# Reshaping a minibinder for RuvC

The target is bacterial RuvC, an enzyme that cuts Holliday junctions in DNA: MIILGLDPGIARTGFGVIDTNTDALFLRCGCLTTGPEQASEDRLQEIGADLEHLIAATKPDRAIVETVLFGNNRKTAMLTAETRGMLLYILRKNKIAVSSLTPLQIKSRLTGYGQASKSQVQHVVTQRLKLTTIPEPDDAADALAAALCIADEPVASLLPA

The starting binder has 73 residues: DEARERRKEKLKRVAERHGFEFVEEEDYFKLIKRNEDGSLLAEIELKAQEGAPSLSFLGDLKLINEVIREVER

The two are predicted to dock like this:
């Protein structure tokens, strides 16, 4: 089963891809990036095109998309939610089963504690994926962490038809 | 055009310095390095747009990070 993890953001959308049929799990990671000089709709179109390219290259069976955190900056939260909505649309259009988890749920599932530090999560990701170094940028590592959260779940019990 | 050719030439130079093969596709460029046995050591995919950061990575992340720092300088 190929799993795509996504960490939404208009400027940077982190992604991680794992294959549960391999011992190493790790397939690839990276970041869908746009510049602040572009109009928002052009940035979304660029992210969308790059996501379609990634889907065609990796053919994921499932995706997990991190939920939007509501912080003090309403404009940032709105742009992240718009990006997330577009990602969900593209995933559904490609008939990919989608799950969502909060950052706290991801930390809790990986480490056993929702209060785990970023470095503790990164260490777990590196160990589980047998990586030579911590993934860079942080957004890619966060997306791999999300994908790992559902790696142990049985496919037949999770995927809707 | 001229921007695309500048990026292509920069990526070819970086590829040569690190022993990577350069591959050109329509909207994307790839840098690929293989072990002596032919197995994949590292792959870096980049958008053809000049100034765009790297898109995706597969393989040895330590080597990849070293090359990416040079591409993005």
């Amino acid at each position: 089963m190929i799993i795509l993890g996504l960490d939404p953001g208009i400027a940077r959308t982190g992604f991680g891809v794992i294959d549960t049929n391999t011992d190493a799990l790790f397939l690839r990671c990276g970041c869908l990036t746009t510049g602040p000089e572009q109009a928002s709709e052009d940035r979304l179109q660029e992210i969308g095109a790059d996501l379609e390219h990634l889907i065609a290259a990796t053919k994921p069976d499932r995706a997990i998309v991190e939920t939007v955190l509501f912080g003090n900056n309403r404009k940032t939260a709105m742009l992240t939610a718009e990006t997330r909505g577009m990602l969900l649309y593209i995933l559904r259009k490609n008939k990919i089963a989608v799950s969502s988890l909060t950052p706290l749920q991801i930390k809790s599932r990986l480490t056993g504690y929702g209060q785990a530090s970023k470095s503790q999560v990164q260490h777990v990701v590196t160990q589980r994926l047998k990586l030579t170094t911590i993934p860079e940028p942080d957004d890619a590592a966060d997306a791999l962490a999300a994908a790992l959260c559902i790696a142990d779940e049985p496919v037949a019990s999770l995927l809707p038809a | 055009d001229e921007a695309r050719e500048r990026r292509k030439e920069k990526l070819k130079r970086v590829a040569e310095r690190h022993g990577f093969e350069f591959v050109e596709e329509e909207d994307y460029f790839k840098l690929i390095k293989r072990n002596e046995d032919g197995s994949l050591l590292a792959e870096i995919e980049l958008k053809a747009q000049e100034g765009a950061p790297s898109l995706s990575f597969l393989g040895d992340l330590k080597l990849i990070n070293e090359v990416i720092r040079e591409v993005e300088r």

The binder's fourth strand pairs with a target strand through backbone hydrogen bonds to RuvC's Cys29 and Cys31. Around this seam, the target offers Phe15 and Arg28 on strands, Glu46, Asp50 and His53 on a helix, and a loop running from Thr132 to Pro137. All structures and binding effects here are computed predictions, not measurements.

Each trial modifies the current lead, the best design so far.

## Trial 1

Does Glu43→Arg leave RuvC bound more firmly than the starting design does? No, far less firmly, the prediction says. Glu43, on the binder's third strand, forms a salt bridge with target Arg28. Arginine probably turns that attraction into repulsion, and the variant finds no reliable pose.

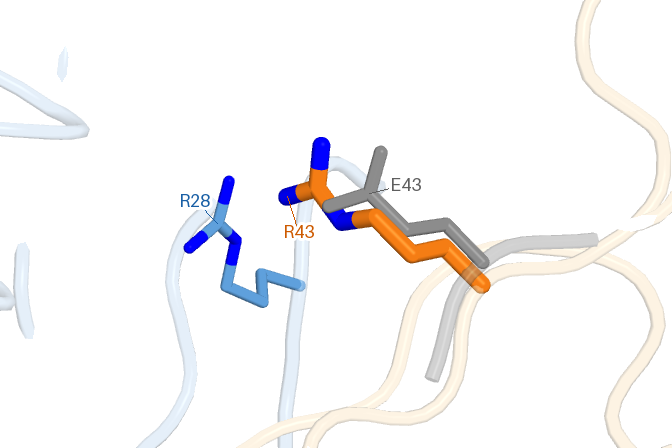
Glu43→Arg beside target Arg28, with the old side chain gray, the new one orange and target residues blue. Dashes in these pictures mark polar contacts in a single prediction; the text follows the consensus of the predictions, so the two can differ.

## Trial 2

Would Glu45→Met be preferred over the current lead? No, the lead is predicted to bind far better. On the same strand, Glu45 pairs with target Arg28 and hydrogen-bonds to target His53. Methionine is uncharged and greasy, which may explain why the binder's placement becomes uncertain.

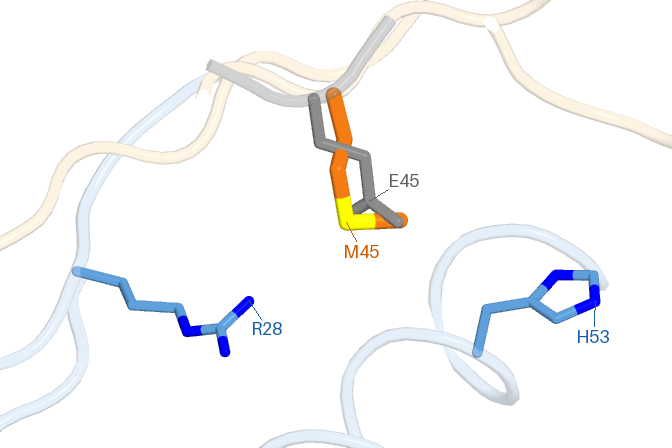
Glu45→Met with target Arg28 and His53.

## Trial 3

Does Ser56→Ala bind more tightly? No, predicted binding is weaker. Alanine still rests against target Phe15 from the fourth strand, but lacks serine's hydrogen bond to target Arg28. Binder Glu43 also loses its salt bridge, suggesting that the hydroxyl helps position that arginine.

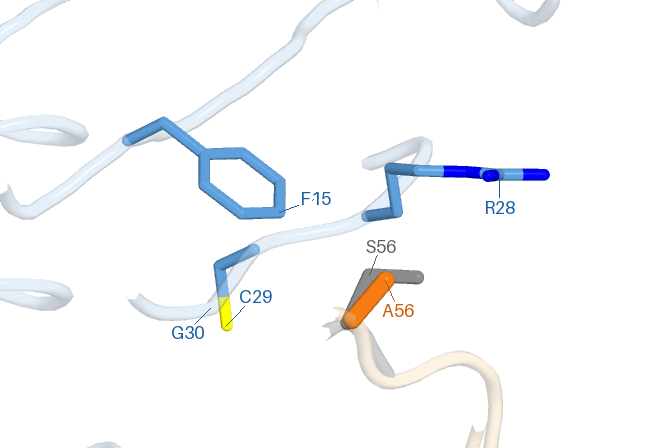
Ser56→Ala with target Phe15 and Arg28.

## Trial 4

If we swap in Glu43→Lys + Leu55→Met + Asp60→Leu, does the binder hold on differently? Yes, it loses much of its predicted hold, and no convincing pose emerges. In the lead, Leu55 pairs with target Cys31, and loop residue Asp60 grazes target Thr132. Another positive charge facing target Arg28 is a likely problem, though no change is isolated.

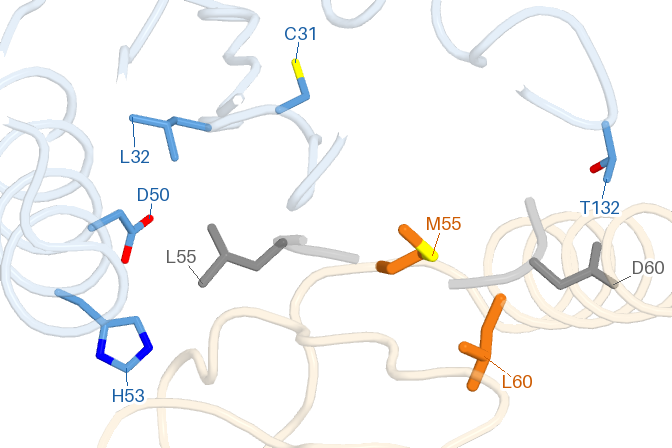
Leu55→Met + Asp60→Leu, overlaid on the earlier pose, near target Cys31, Asp50 and Thr132.

## Trial 5

Does Leu55→Gln secure RuvC more firmly? No, about as firmly in the model. The backbone bond to target Cys31 survives, while packing against target Asp50 disappears. Binder Ser54 gains hydrogen bonds to target Thr33 and Asp50, perhaps compensating. The lead keeps leucine.

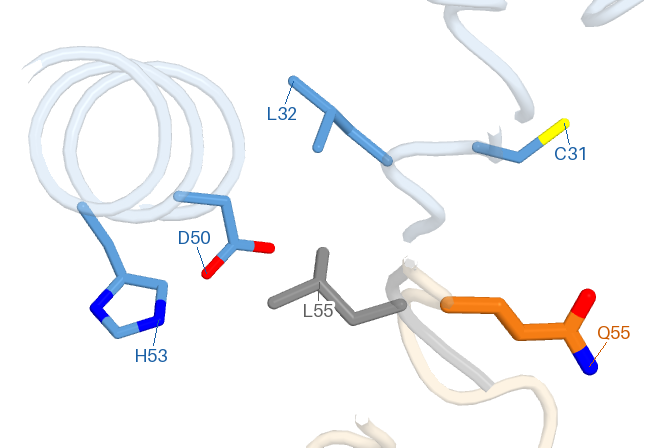
Leu55→Gln with target Cys31 and Asp50.

## Trial 6

Would Lys47→Met + Pro53→Lys + Ser56→Asp engage RuvC better? No, the prediction strongly favors the current lead and cannot place the variant reliably. The changes remove third-strand Lys47's salt bridges to target Glu46 and Asp50, replace a proline touching target Thr33, and put a charge beside target Phe15. Any could contribute.

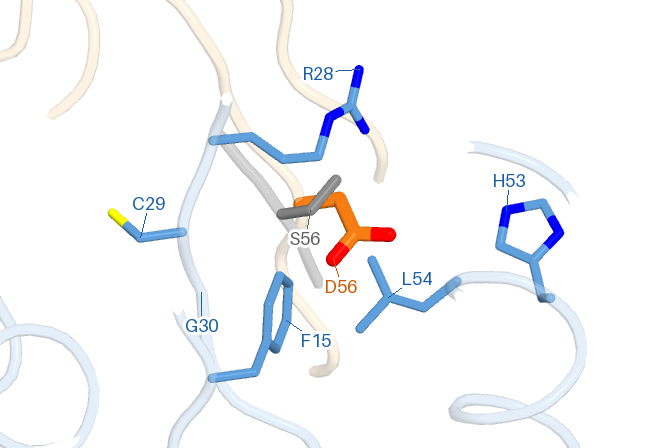
Ser56→Asp, overlaid on the earlier pose, near target Phe15 and Arg28.

## Trial 7

Does Leu55→Val + Leu61→Lys tighten binding? No, computed binding is far weaker, with no settled pose. Leu61, on the binder's second helix, nestles against target Phe26, Leu131 and Pro135. Lysine probably suits that hydrophobic patch poorly, although valine in the pairing strand may also matter.

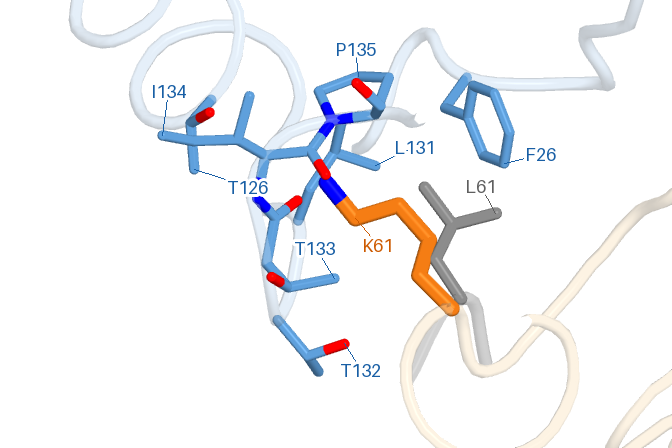
Leu61→Lys, overlaid on the earlier pose, near target Phe26, Leu131 and Pro135.

## Trial 8

Does Leu55→Trp + Asn65→Thr alter the binder's hold? Yes, the predicted hold weakens, and the pose is uncertain. Leu55 lies against target Asp50, while Asn65, on the second helix, only brushes target Thr133 and Glu136. Tryptophan might crowd the seam, but the two effects cannot be separated.

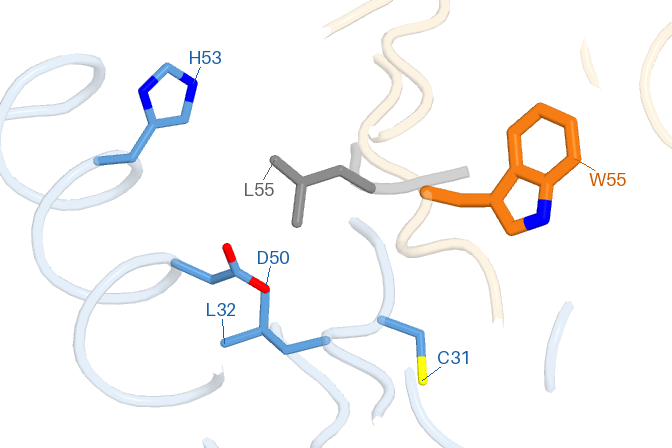
Leu55→Trp with target Cys31, Asp50 and His53.

## Trial 9

Is RuvC held more firmly with Glu43→Gln + Gln49→Glu + Arg69→Gln? No, far less firmly in the model, which finds no dependable pose. The new glutamines cannot form the old salt bridges to target Arg28 and Glu136. Binder loop position 49 also turns negative near target Glu46, possibly adding repulsion.

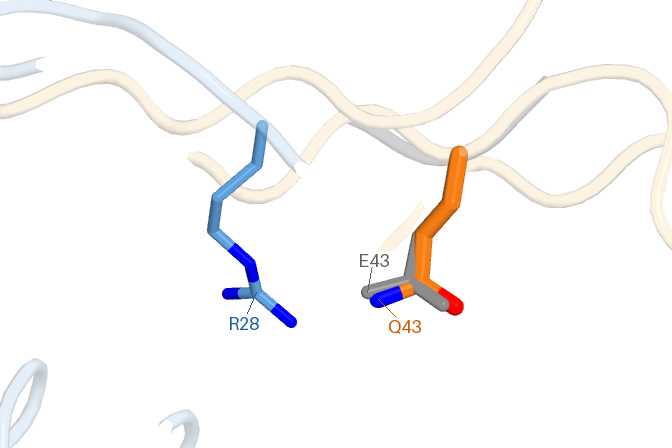
Glu43→Gln with target Arg28.

## Trial 10

Would Leu58→Met be preferred for engaging RuvC? Yes, it is predicted to bind better and becomes the current lead. On the fourth strand, leucine touches target Leu27 and Arg28, whereas the more flexible methionine touches only the arginine. These contacts do not explain the gain.

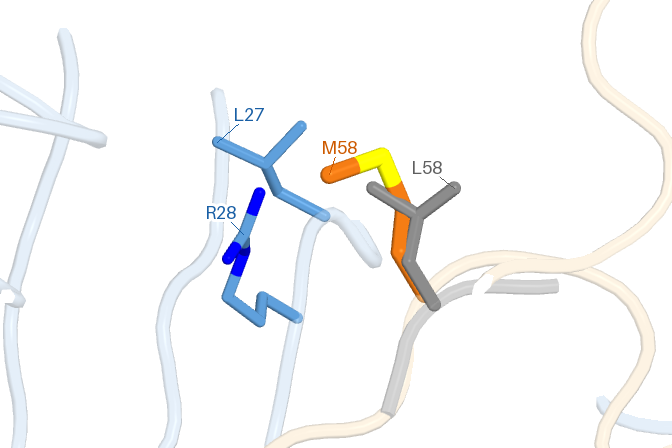
Leu58→Met with target Leu27 and Arg28.

## Trial 11

Does Ser54→Tyr + Ser56→Asp + Leu61→Glu bind more tightly? No, predicted binding is far weaker, and the placement is unresolved. A bulky ring replaces a serine skimming target Cys31, while acids arrive beside target Phe15 and Phe26. Burying those charges is plausibly costly.

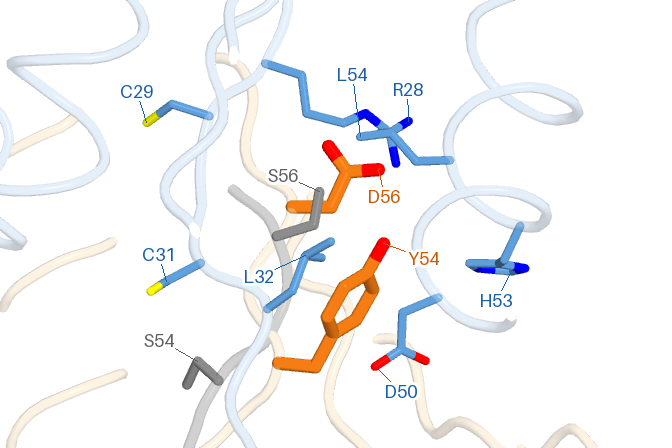
Ser54→Tyr + Ser56→Asp, overlaid on the earlier pose, near target Arg28, Cys31 and Asp50.

## Trial 12

If we introduce Asn65→Asp + Arg69→Asn, does the grip change? Yes, the modelled grip loosens sharply, leaving no trustworthy pose. In the lead, Asn65 leans on target Glu136, and Arg69 forms a salt bridge with it. The changes remove that positive partner and add a potentially repelling acid.

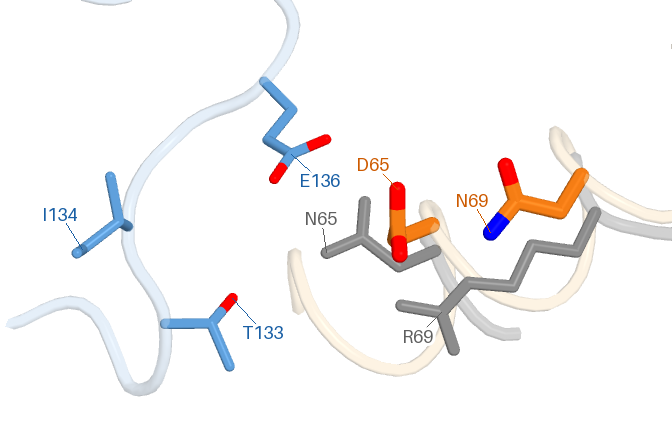
Asn65→Asp + Arg69→Asn with target Thr133, Ile134 and Glu136.

## Trial 13

Does Arg69→Asn alone leave RuvC bound more firmly? No, far less firmly by prediction, again without a clear pose. Replacing this second-helix arginine is enough to cause a large loss, probably because short, neutral asparagine cannot replace its salt bridge to target Glu136.

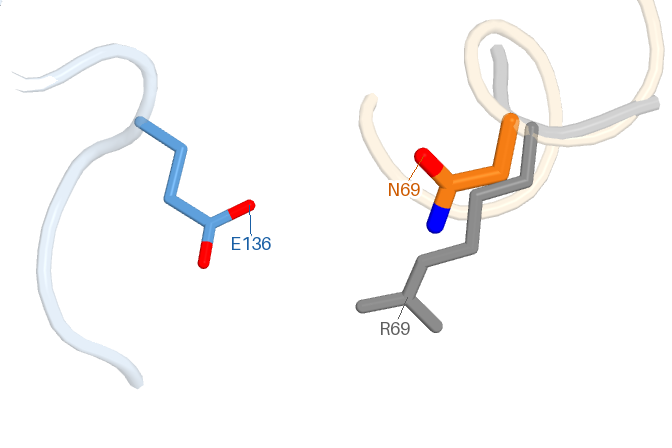
Arg69→Asn with target Glu136.

## Trial 14

Would Pro53→Ala + Met58→Ala + Leu61→Met be preferred over the current lead? Yes, predicted binding improves, and all three carry forward. The alanines preserve a glancing contact with target Thr33 and packing against target Arg28, respectively. Met61 stays against target Phe26 and Pro135, trades target Leu131 for Thr133, and hydrogen-bonds through its backbone to target Thr132.

Binder Asp60 and Lys62 also gain hydrogen bonds to target Thr132. A closer fit along this loop may explain the improvement, but no single change can take the credit.

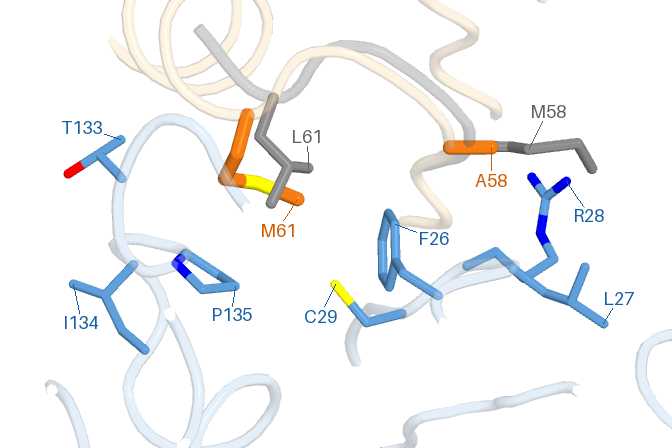
Leu61→Met + Met58→Ala with target Phe26, Arg28, Thr133 and Pro135.

## Trial 15

Does Glu45→Thr + Ala52→Ile give tighter binding? No, computed binding is weaker. Ile52 settles against target Thr33 from a binder loop, but Thr45 loses glutamate's hydrogen bond to target His53, and binder Ser56 slips off target Phe15. The losses seem to outweigh the added packing.

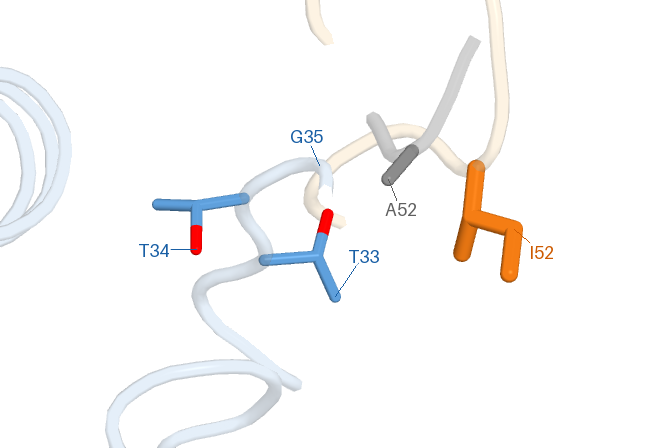
Ala52→Ile with target Thr33, Thr34 and Gly35.

## Trial 16

With Gln49→Arg + Gly51→Thr, does the binder hold on differently? Yes, it is predicted to hold on better, and both loop changes join the lead. Where Gln49 merely grazes target Glu46, the longer, positive Arg49 forms salt bridges with target Glu46 and Asp50 and hydrogen-bonds to the backbone of target Thr33. Thr51 adds packing and a hydrogen bond to target Glu37, where glycine has no steady contact.

Together these apparently outweigh two costs: binder Glu50 now sits near the like-charged target Glu37, and binder Tyr28 loses its hydrogen bond to target Asp50.

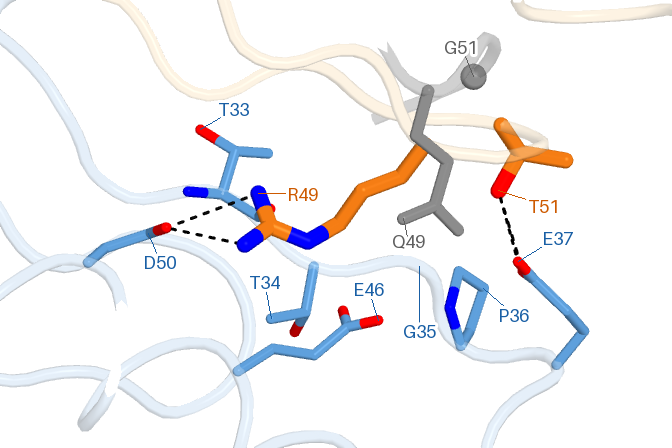
Gln49→Arg + Gly51→Thr with target Thr33, Glu37, Glu46 and Asp50.

## Trial 17

Does Lys8→Arg + Ser54→Phe + Lys62→Asp bind more tightly? No, predicted binding is far weaker. Binder position 8, on the first helix, makes no steady contact, and position 62 still bonds to target Thr132. Phe54 packs more widely than serine but gives up hydrogen bonds to target Thr33 and Asp50, and binder Arg49 loses its links to both. The ring may disrupt this polar network, though it is not tested alone.

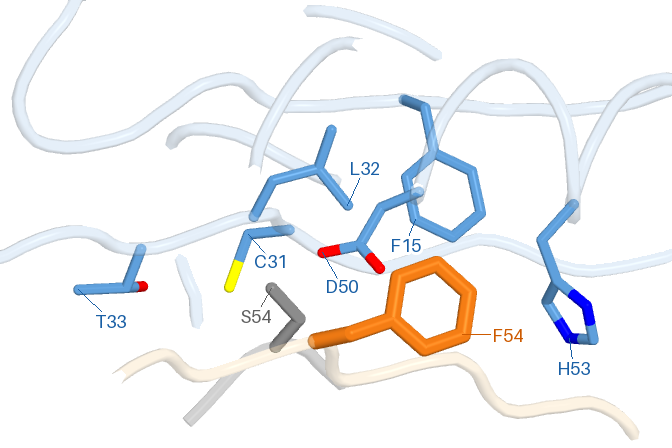
Ser54→Phe with target Phe15, Leu32, Thr33, Asp50 and His53.

## What RuvC wants from a binder

The best design comes from trial 16 and is predicted to bind far better than the start: DEARERRKEKLKRVAERHGFEFVEEEDYFKLIKRNEDGSLLAEIELKARETAASLSFAGDMKLINEVIREVER

It carries Gln49→Arg + Gly51→Thr + Pro53→Ala + Leu58→Ala + Leu61→Met, and its interface is modelled with confidence.

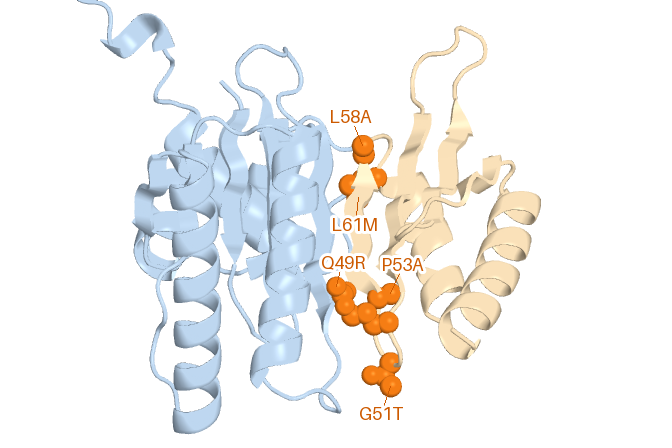
The final complex, with RuvC pale blue, the binder pale orange and side chains that differ from the start as orange spheres.

The predictions favor a paired strand flanked by complementary charges. Binder positions 55 and 57 supply the backbone bonds, and 55 accepts leucine or glutamine. Small hydroxyl side chains suit position 56 and probably 54, while 58 does not need a large residue.

Around that strand, the favored binder presents Glu43 to target Arg28, Glu45 to target His53, and Arg69 to target Glu136. Lys47 and Arg49 face the target's acidic helix, Thr51 reaches target Glu37, and leucine or methionine at 61 covers target Phe26 and Pro135, although the evidence for these four positions comes from combined changes.

The predictions argue against reversing or removing the salt-bridging charges. More tentatively, they also disfavor charges at binder positions 56 and 61, and aromatic rings at 54 and 55, even where a ring adds packing.